The target is an immunity protein 35 domain-containing protein from Streptomyces.

Target sequence: MLSKEEALDFAAALLRRVYPEKTDSLVMVPEKCVEYAYGWAIAFDWKEHIETGDWLLSPITSVVIVPHDGGKAHFPPSVLPVDDYMHRRASGDWPPKE

Starting nanobody, numbered sequentially along its chain: QVQLAESGGGLVQAGGSLRLSCAASGRTDSISAMGWFRQAPGKERDFVAGIRVSDGSTYYADSVKGRFTITRDNYKNTLYLQMDSLKPEDTAVYYCKGRVIYGSHGFSYHVWGQGTLVTVSS

The predicted pose of the binder on its target:
């Protein structure tokens, strides 16, 4: 089972890799992070969005999934609410039937 | 999930008018903001106009202020862009964009439509 602090570190590493040009803008948001049976949903934001309130400067997706099972940190699918995705992964009901 | 589909593009003479529509489908009650962007050939995608759903506040790029009007029909979940006094430099593919906030914890993502072409002839 990953701690919140460990999950934040894994998520930040993914975000720096995916958005290397935004490393200085990255702000982790521990107070919005949520633990599920499958893993952590880790919230983040961009400094520019926080400073201005301009939604156009907000992240394209504001959450990273960090599995408890040792799987890679990743972005959730946009087709499902995060709760639904995390429950499906925990129950082994993933990927969805075509 | 939210899908956006633009329509209403076409060919119009300079000085004319055109109205674009962006129909939202899916979990549309989760949309927090919407906007229009445009991309002229060989250029980056530029902001045109936006609306915040919570209070209806609107905002515009300087280049379109006074000529373009953004509105949203909450019942139909459709975003509109009324474009008046069109100029050749308004020629572009126009894209609808939305920000979706979902779940009790407030996670968010952006979504784009596929675009609609507007050509303004001189």
């Amino acid at each position: 089972m990953l701690s919140k602090e460990e999950a934040l570190d894994f998520a930040a590493a993914l975000l720096r890799r995916v958005y290397p040009e935004k490393t200085d803008s990255l702000v982790m948001v521990p107070e919005k992070c949520v633990e599920y049976a499958y893993g952590w949903a880790i919230a983040f934001d961009w400094k520019e969005h926080i400073e201005t309130g301009d939604w156009l400067l907000s992240p394209i997706t504001s959450v990273v999934i960090v599995p408890h099972d040792g799987g890679k940190a990743h972005f959730p699918p946009s087709v499902l609410p995060v709760d639904d995705y995390m429950h499906r992964r925990a129950s082994g009901d993933w990927p969805p039937k075509e | 999930q939210v899908q956006l589909a633009e329509s209403g593009g076409g060919l119009v003479q300079a000085g004319g008018s055109l109205r674009l529509s962006c129909a939202a489908s899916g979990r549309t009650d989760s949309i927090s903001a919407m906007g229009w962007f445009r991309q002229a050939p060989g250029k980056e995608r530029d902001f045109v106009a936006g609306i915040r759903v919570s209070d209806g506040s609107t905002y515009y790029a300087d280049s379109v202020k006074g000529r373009f009007t953004i509105t949203r029909d909450n019942y139909k979940n459709t975003l509109y862009l009324q474009m008046d006094s069109l100029k050749p430099e308004d020629t572009a593919v126009y894209y609808c964009k939305g920000r979706v906030i979902y779940g009790s914890h407030g996670f968010s993502y952006h979504v784009w439509g596929q675009g609609t072409l507007v050509t303004v002839s001189s």

Every structure and every effect on binding described here comes from computation, not measurement.

## Step 1

What does R52I do in the nanobody's CDR2?

It is predicted to boost binding and enters the working design. R52 has no stable contact with the target, whereas I52 grazes the target's W55. A nonpolar side chain may suit the edge of that indole ring better than a charged one, though the contact is faint.

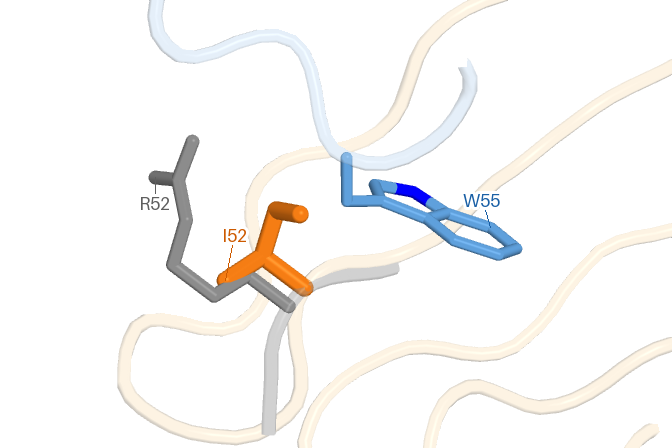
R52I beside target W55, with the old side chain in gray, the new one in orange and target residues in blue. Throughout, dashed lines are the polar contacts of just the one model drawn; only those that persist from model to model count as bonds in the text.

## Step 2

How does Y102L, in CDR3, fare?

The mutation is predicted to diminish binding, so Y102 stays. Tyrosine rests against the target's P81 and V82, while leucine reaches only P81. Binder F107 and Y109 pick up contacts with target A43 and S78, so the changes are mixed and give no clear cause.

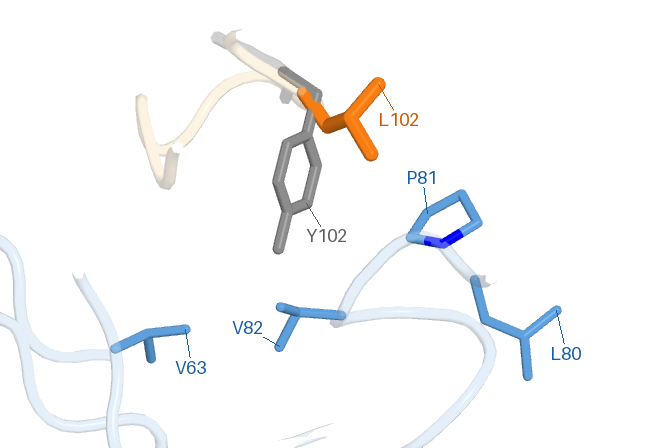
Y102L with target V63, L80, P81 and V82.

## Step 3

What happens with H105Y, further along CDR3?

This is predicted to diminish binding and is not kept. Both rings lie against the target's V34, but the binder's Q1 loses its contact with target V79. The larger ring may shift the nanobody a little; the local contacts do not explain the decline.

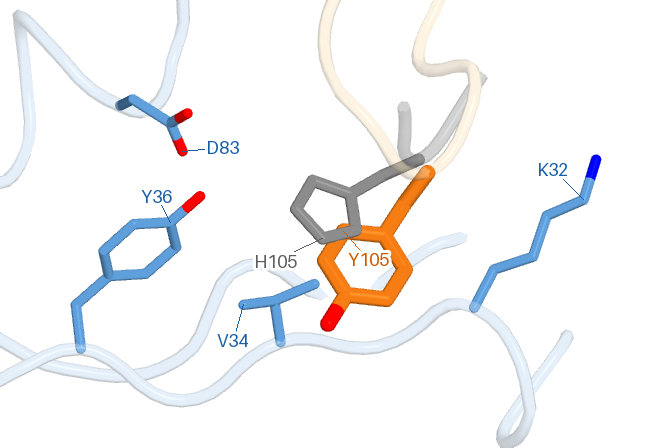
H105Y with target K32, V34, Y36 and D83.

## Step 4

What is the effect of S108Y in CDR3?

It is predicted to diminish binding sharply, and serine stays. S108 hydrogen-bonds to the target's S62 through its backbone, including a backbone-to-backbone link like those between β-strands. The tyrosine variant has no reliable modelled pose, so what becomes of these bonds is unknown.

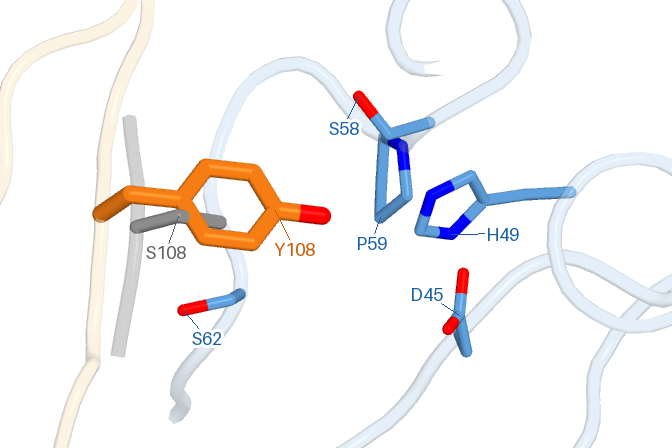
S108Y with target D45, H49, S58, P59 and S62.

## Step 5

How do G35A in CDR1 and R99F in CDR3 work together?

The pair is predicted to boost binding, and both join the working design. G35 only brushes the target's W55, whereas alanine's methyl group packs against it. F99 keeps arginine's contact with W55 but gives up a hydrogen bond to target S58. A more nonpolar surround probably suits the tryptophan, though neither mutation can be credited alone.

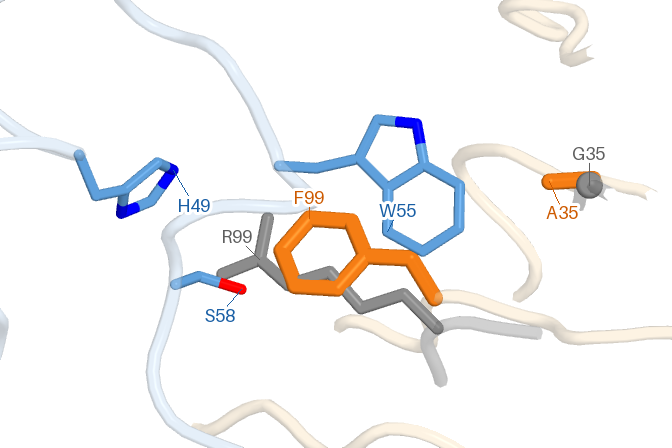
R99F and G35A with target H49, W55 and S58.

## Step 6

What follows from F107M in CDR3?

Methionine is predicted to diminish binding greatly, so F107 remains. The phenyl ring sits on a hydrophobic patch formed by the target's V34, A41, V63 and V82. The variant cannot be placed with confidence, which suggests that a flexible chain is a poor substitute for a broad, rigid ring here.

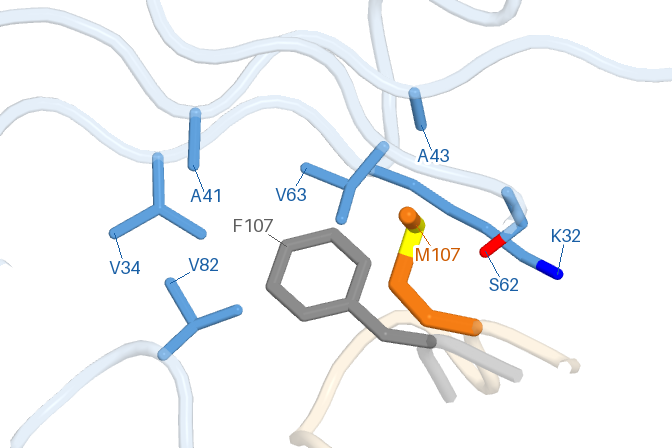
F107M, laid onto the earlier design's pose, with target K32, V34, A41, A43, S62, V63 and V82.

## Step 7

What does S108Y do now that the working design has A35 and F99?

Again it is predicted to diminish binding sharply and is dropped. This time there is a pose: Y108 retains the backbone bonds to target S62 and packs against S58, P59 and S62, while binder Y109 gains target S78. These added contacts leave the loss unexplained.

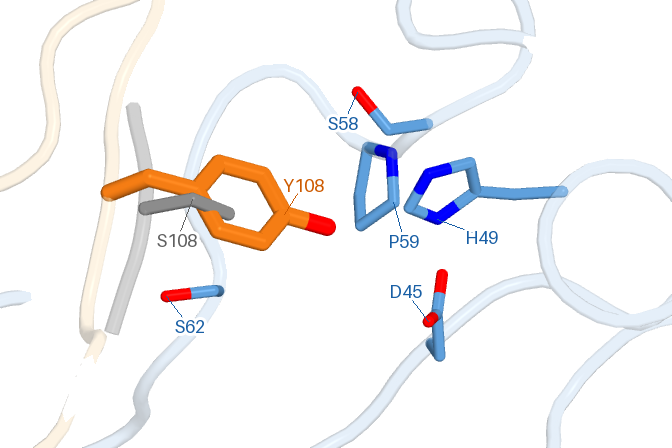
S108Y with target D45, H49, S58, P59 and S62.

## Step 8

How does the design respond to F107L?

Leucine is predicted to diminish binding by a wide margin and is set aside. Phenylalanine's hold on the target's V34, A41, V63 and V82 gives way to an uncertain pose. As with methionine, hydrophobicity alone seems insufficient, and the patch probably needs an aromatic ring's surface.

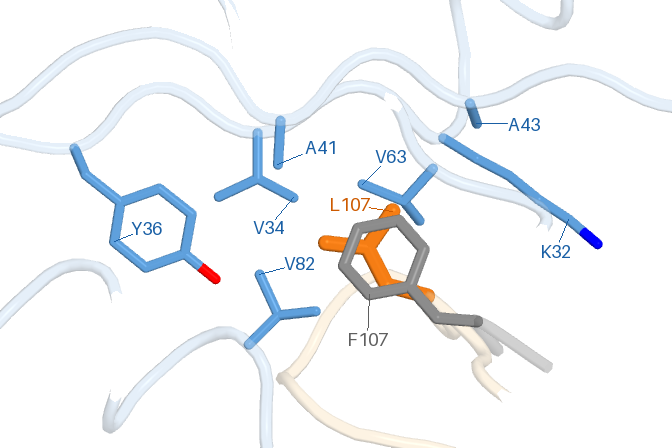
F107L with target K32, V34, Y36, A41, A43, V63 and V82.

## Step 9

What comes of M34L in the nanobody's CDR1?

Predicted binding is essentially unchanged, and M34 stays. Either residue only skims the target's W55, so exchanging one nonpolar side chain for another probably alters little at the interface.

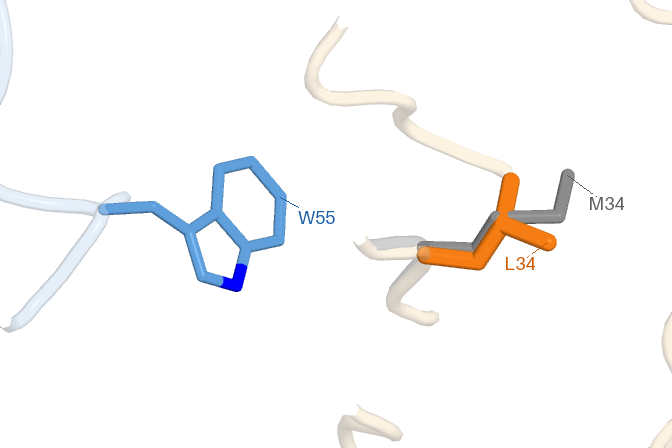
M34L beside target W55.

## Step 10

What about K97W, at the base of CDR3?

This mutation is predicted to diminish binding severely and is not adopted. K97 lies against the target's W55, and tryptophan touches both W55 and L56. Binder I52 and Y109 also gain packing, on target W55 and S78. The contacts do not account for the result, though a rigid indole may fit poorly where a slender lysine can bend.

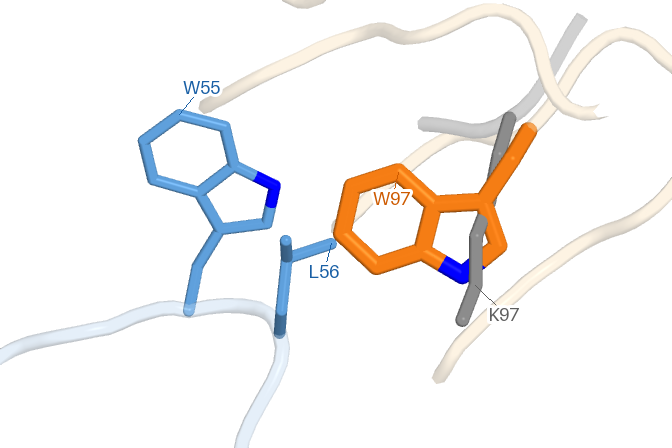
K97W with target W55 and L56.

## Step 11

What do Y102S and Y109H do together in CDR3?

They are predicted to leave binding about level, and neither is carried forward. S102 gives up tyrosine's contact with target V82, while H109 rests on target T61 just as Y109 does. The V82 contact may be dispensable, unless the histidine offsets its loss.

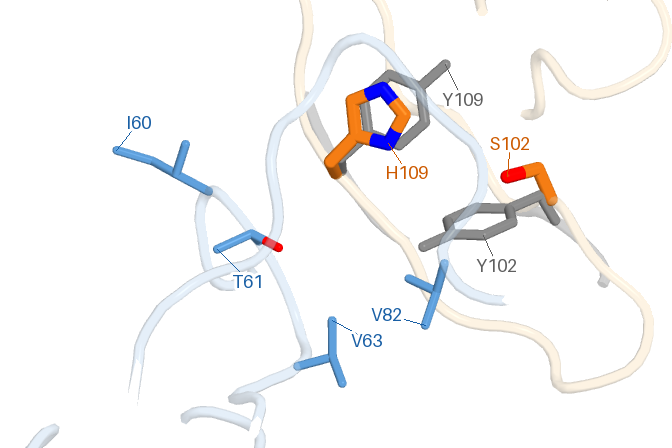
Y109H and Y102S with target I60, T61, V63 and V82.

## Step 12

How does the CDR3 pair S108A and Y109R perform?

Together they are predicted to diminish binding steeply, so both are discarded. A108 preserves the backbone bonds to target S62. R109 leaves the target's T61, packing on S78 and hydrogen-bonding to the backbone of S78 and L80, while binder Y102 loses target V82. This rearrangement may be costly, but so may the loss of serine's hydroxyl.

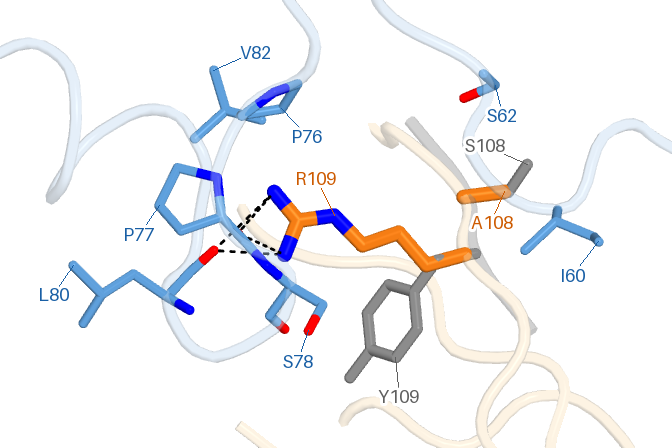
Y109R and S108A with target I60, S62, P76, P77, S78, L80 and V82.

## Step 13

What does F107W bring?

Tryptophan is predicted to boost binding and becomes part of the working design. It keeps phenylalanine's packing on the target's V34, A41, V63 and V82 and adds a hydrogen bond to the backbone of target K32. The indole likely succeeds by pairing a wide aromatic face with an NH donor, a combination that phenylalanine, methionine and leucine all lack.

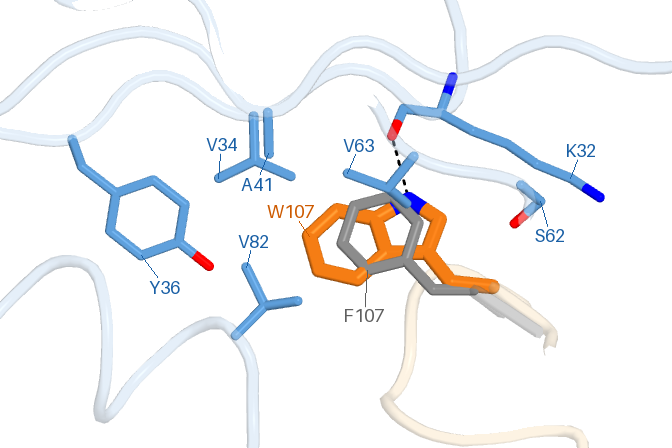
F107W with target K32, V34, Y36, A41, S62, V63 and V82.

## Step 14

What results from combining F99I and S108N in CDR3?

The combination is predicted to diminish binding heavily and is left behind. I99 still meets the target's W55, and N108 keeps the backbone bonds to S62 while adding hydrogen bonds to S62 and the P59 backbone. Binder Q1 gains a bond to the backbone of target V79, but binder K97 loses W55. The extra hydrogen bonds evidently do not compensate, and the blame cannot be divided between the mutations.

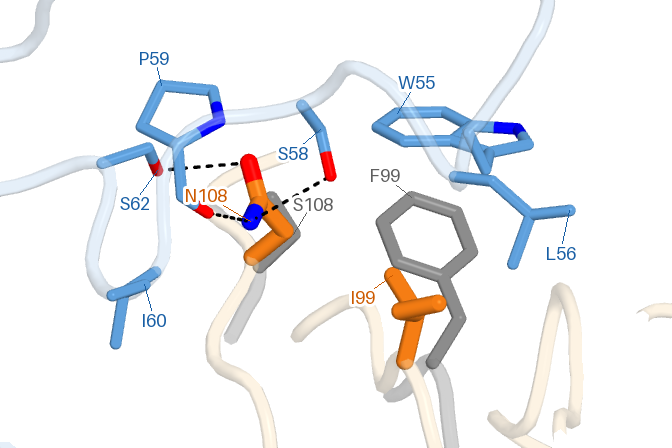
S108N and F99I with target W55, L56, S58, P59, I60 and S62.

## Step 15

How does Y109A compare with the working design?

Alanine is predicted to diminish binding, so tyrosine is retained. Y109 packs on the target's T61, whereas A109 only grazes I60 and T61, and binder Y102 slips off target V82. A ring covering T61 appears useful, consistent with histidine being tolerated in step 11.

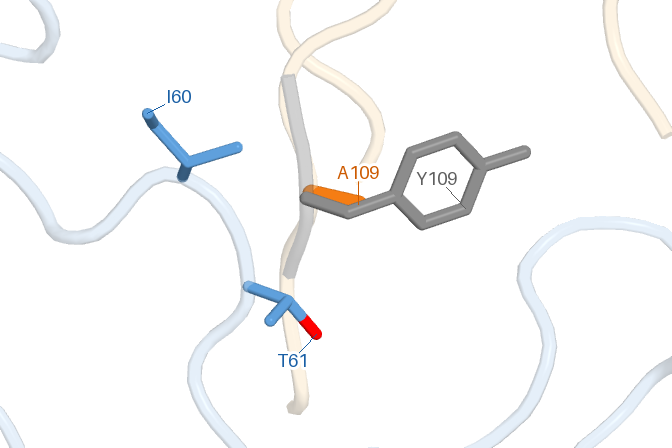
Y109A with target I60 and T61.

## Step 16

What changes with R27K in CDR1 and S108F in CDR3?

Predicted binding holds roughly steady, and the working design takes neither. K27 loses arginine's faint contact with target P81. F108 maintains the backbone bonds to the target's S62 and spreads over D45, H49, S58, P59 and S62. A large ring can apparently fit here, so size alone does not explain the results with tyrosine.

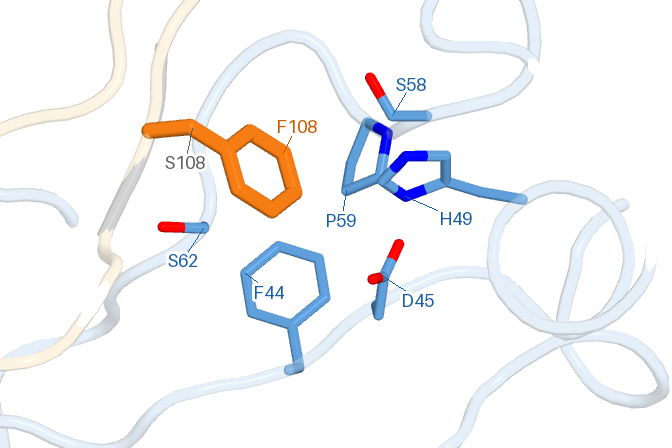
S108F with target F44, D45, H49, S58, P59 and S62.

## Step 17

Where do Y102F and G106Y, both in CDR3, lead?

They are predicted to diminish binding drastically and are rejected. Beforehand, Y102 rests on the target's V82 and G106 lightly touches its K32; afterwards, no dependable pose emerges. Replacing glycine could restrict the loop's turn beside binder W107, but neither mutation is tested alone.

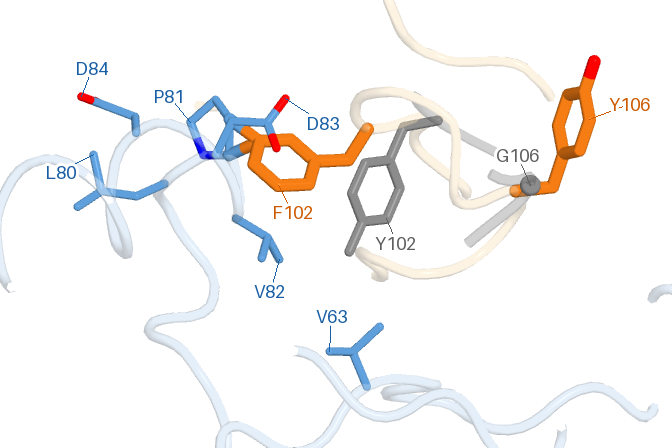
Y102F and G106Y with target V63, L80, P81, V82, D83 and D84.

## Step 18

What is the outcome of S108D?

Aspartate is predicted to diminish binding greatly, and S108 stays. Serine's backbone pairs with the target's S62, but the variant yields no trustworthy pose. A partly buried negative charge could be unfavorable, although neutral replacements also fare badly, so charge is at most part of the reason.

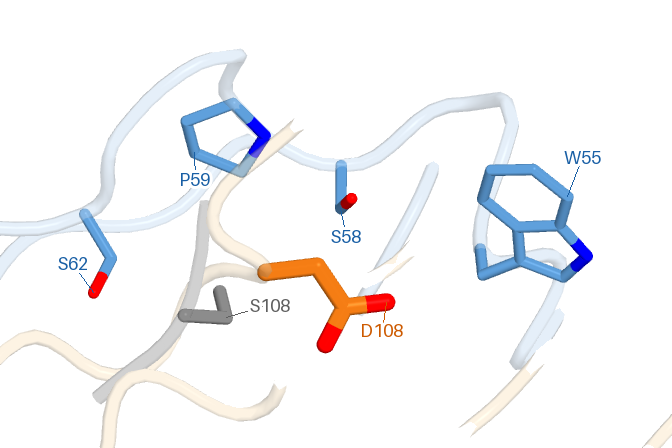
S108D, laid onto the earlier design's pose, with target W55, S58, P59 and S62.

## Step 19

And what does S108Q do?

Glutamine is predicted to diminish binding sharply and is not kept. The backbone bonds to target S62 survive. Binder I52 and F99 gain packing on target W55 and L56, while binder K97 loses W55, as in step 14. The mutation may disturb the fit around W55, but the contacts offer no single explanation for the sensitivity of position 108.

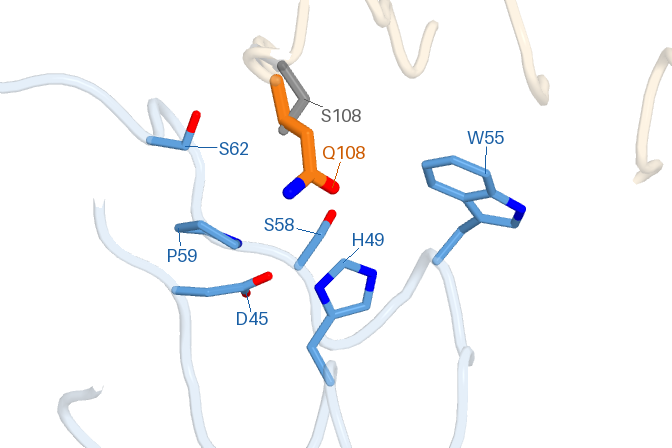
S108Q with target D45, H49, W55, S58, P59 and S62.

## What the target wants

Which design comes out best, and what do the predictions favor?

The best design carries G35A, R52I, R99F and F107W. It has a confidently modelled interface and is predicted to bind far better than the starting nanobody.

Final sequence: QVQLAESGGGLVQAGGSLRLSCAASGRTDSISAMAWFRQAPGKERDFVAGIIVSDGSTYYADSVKGRFTITRDNYKNTLYLQMDSLKPEDTAVYYCKGFVIYGSHGWSYHVWGQGTLVTVSS

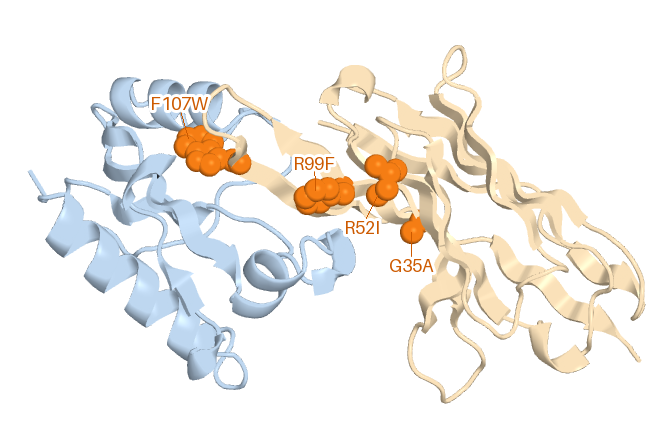
The whole final complex, with the target in pale blue, the binder in pale orange and side chains that differ from the start as orange spheres.

The predictions favor a largely nonpolar cradle for the target's W55 and L56. Binder A33, A35, F99 and the slender K97 surround W55, with isoleucine preferred to arginine at nearby position 52, while framework F37 and F47 meet L56.

On the target's V34, A41, V63 and V82 patch, they favor an aromatic at binder position 107, best of all a tryptophan that also bonds to the K32 backbone. Binder S108 and H110 pair with the backbone of target S62 and I60, and a ring at 109 covers target T61. Serine is the safest choice at 108, where only phenylalanine, alongside R27K, holds level.

The predictions argue against methionine or leucine at 107, tryptophan at 97, leucine at 102, tyrosine at 105, alanine at 109, and tyrosine, aspartate or glutamine at 108. Extra contacts alone are a poor guide, since several variants gain them and still lose predicted binding.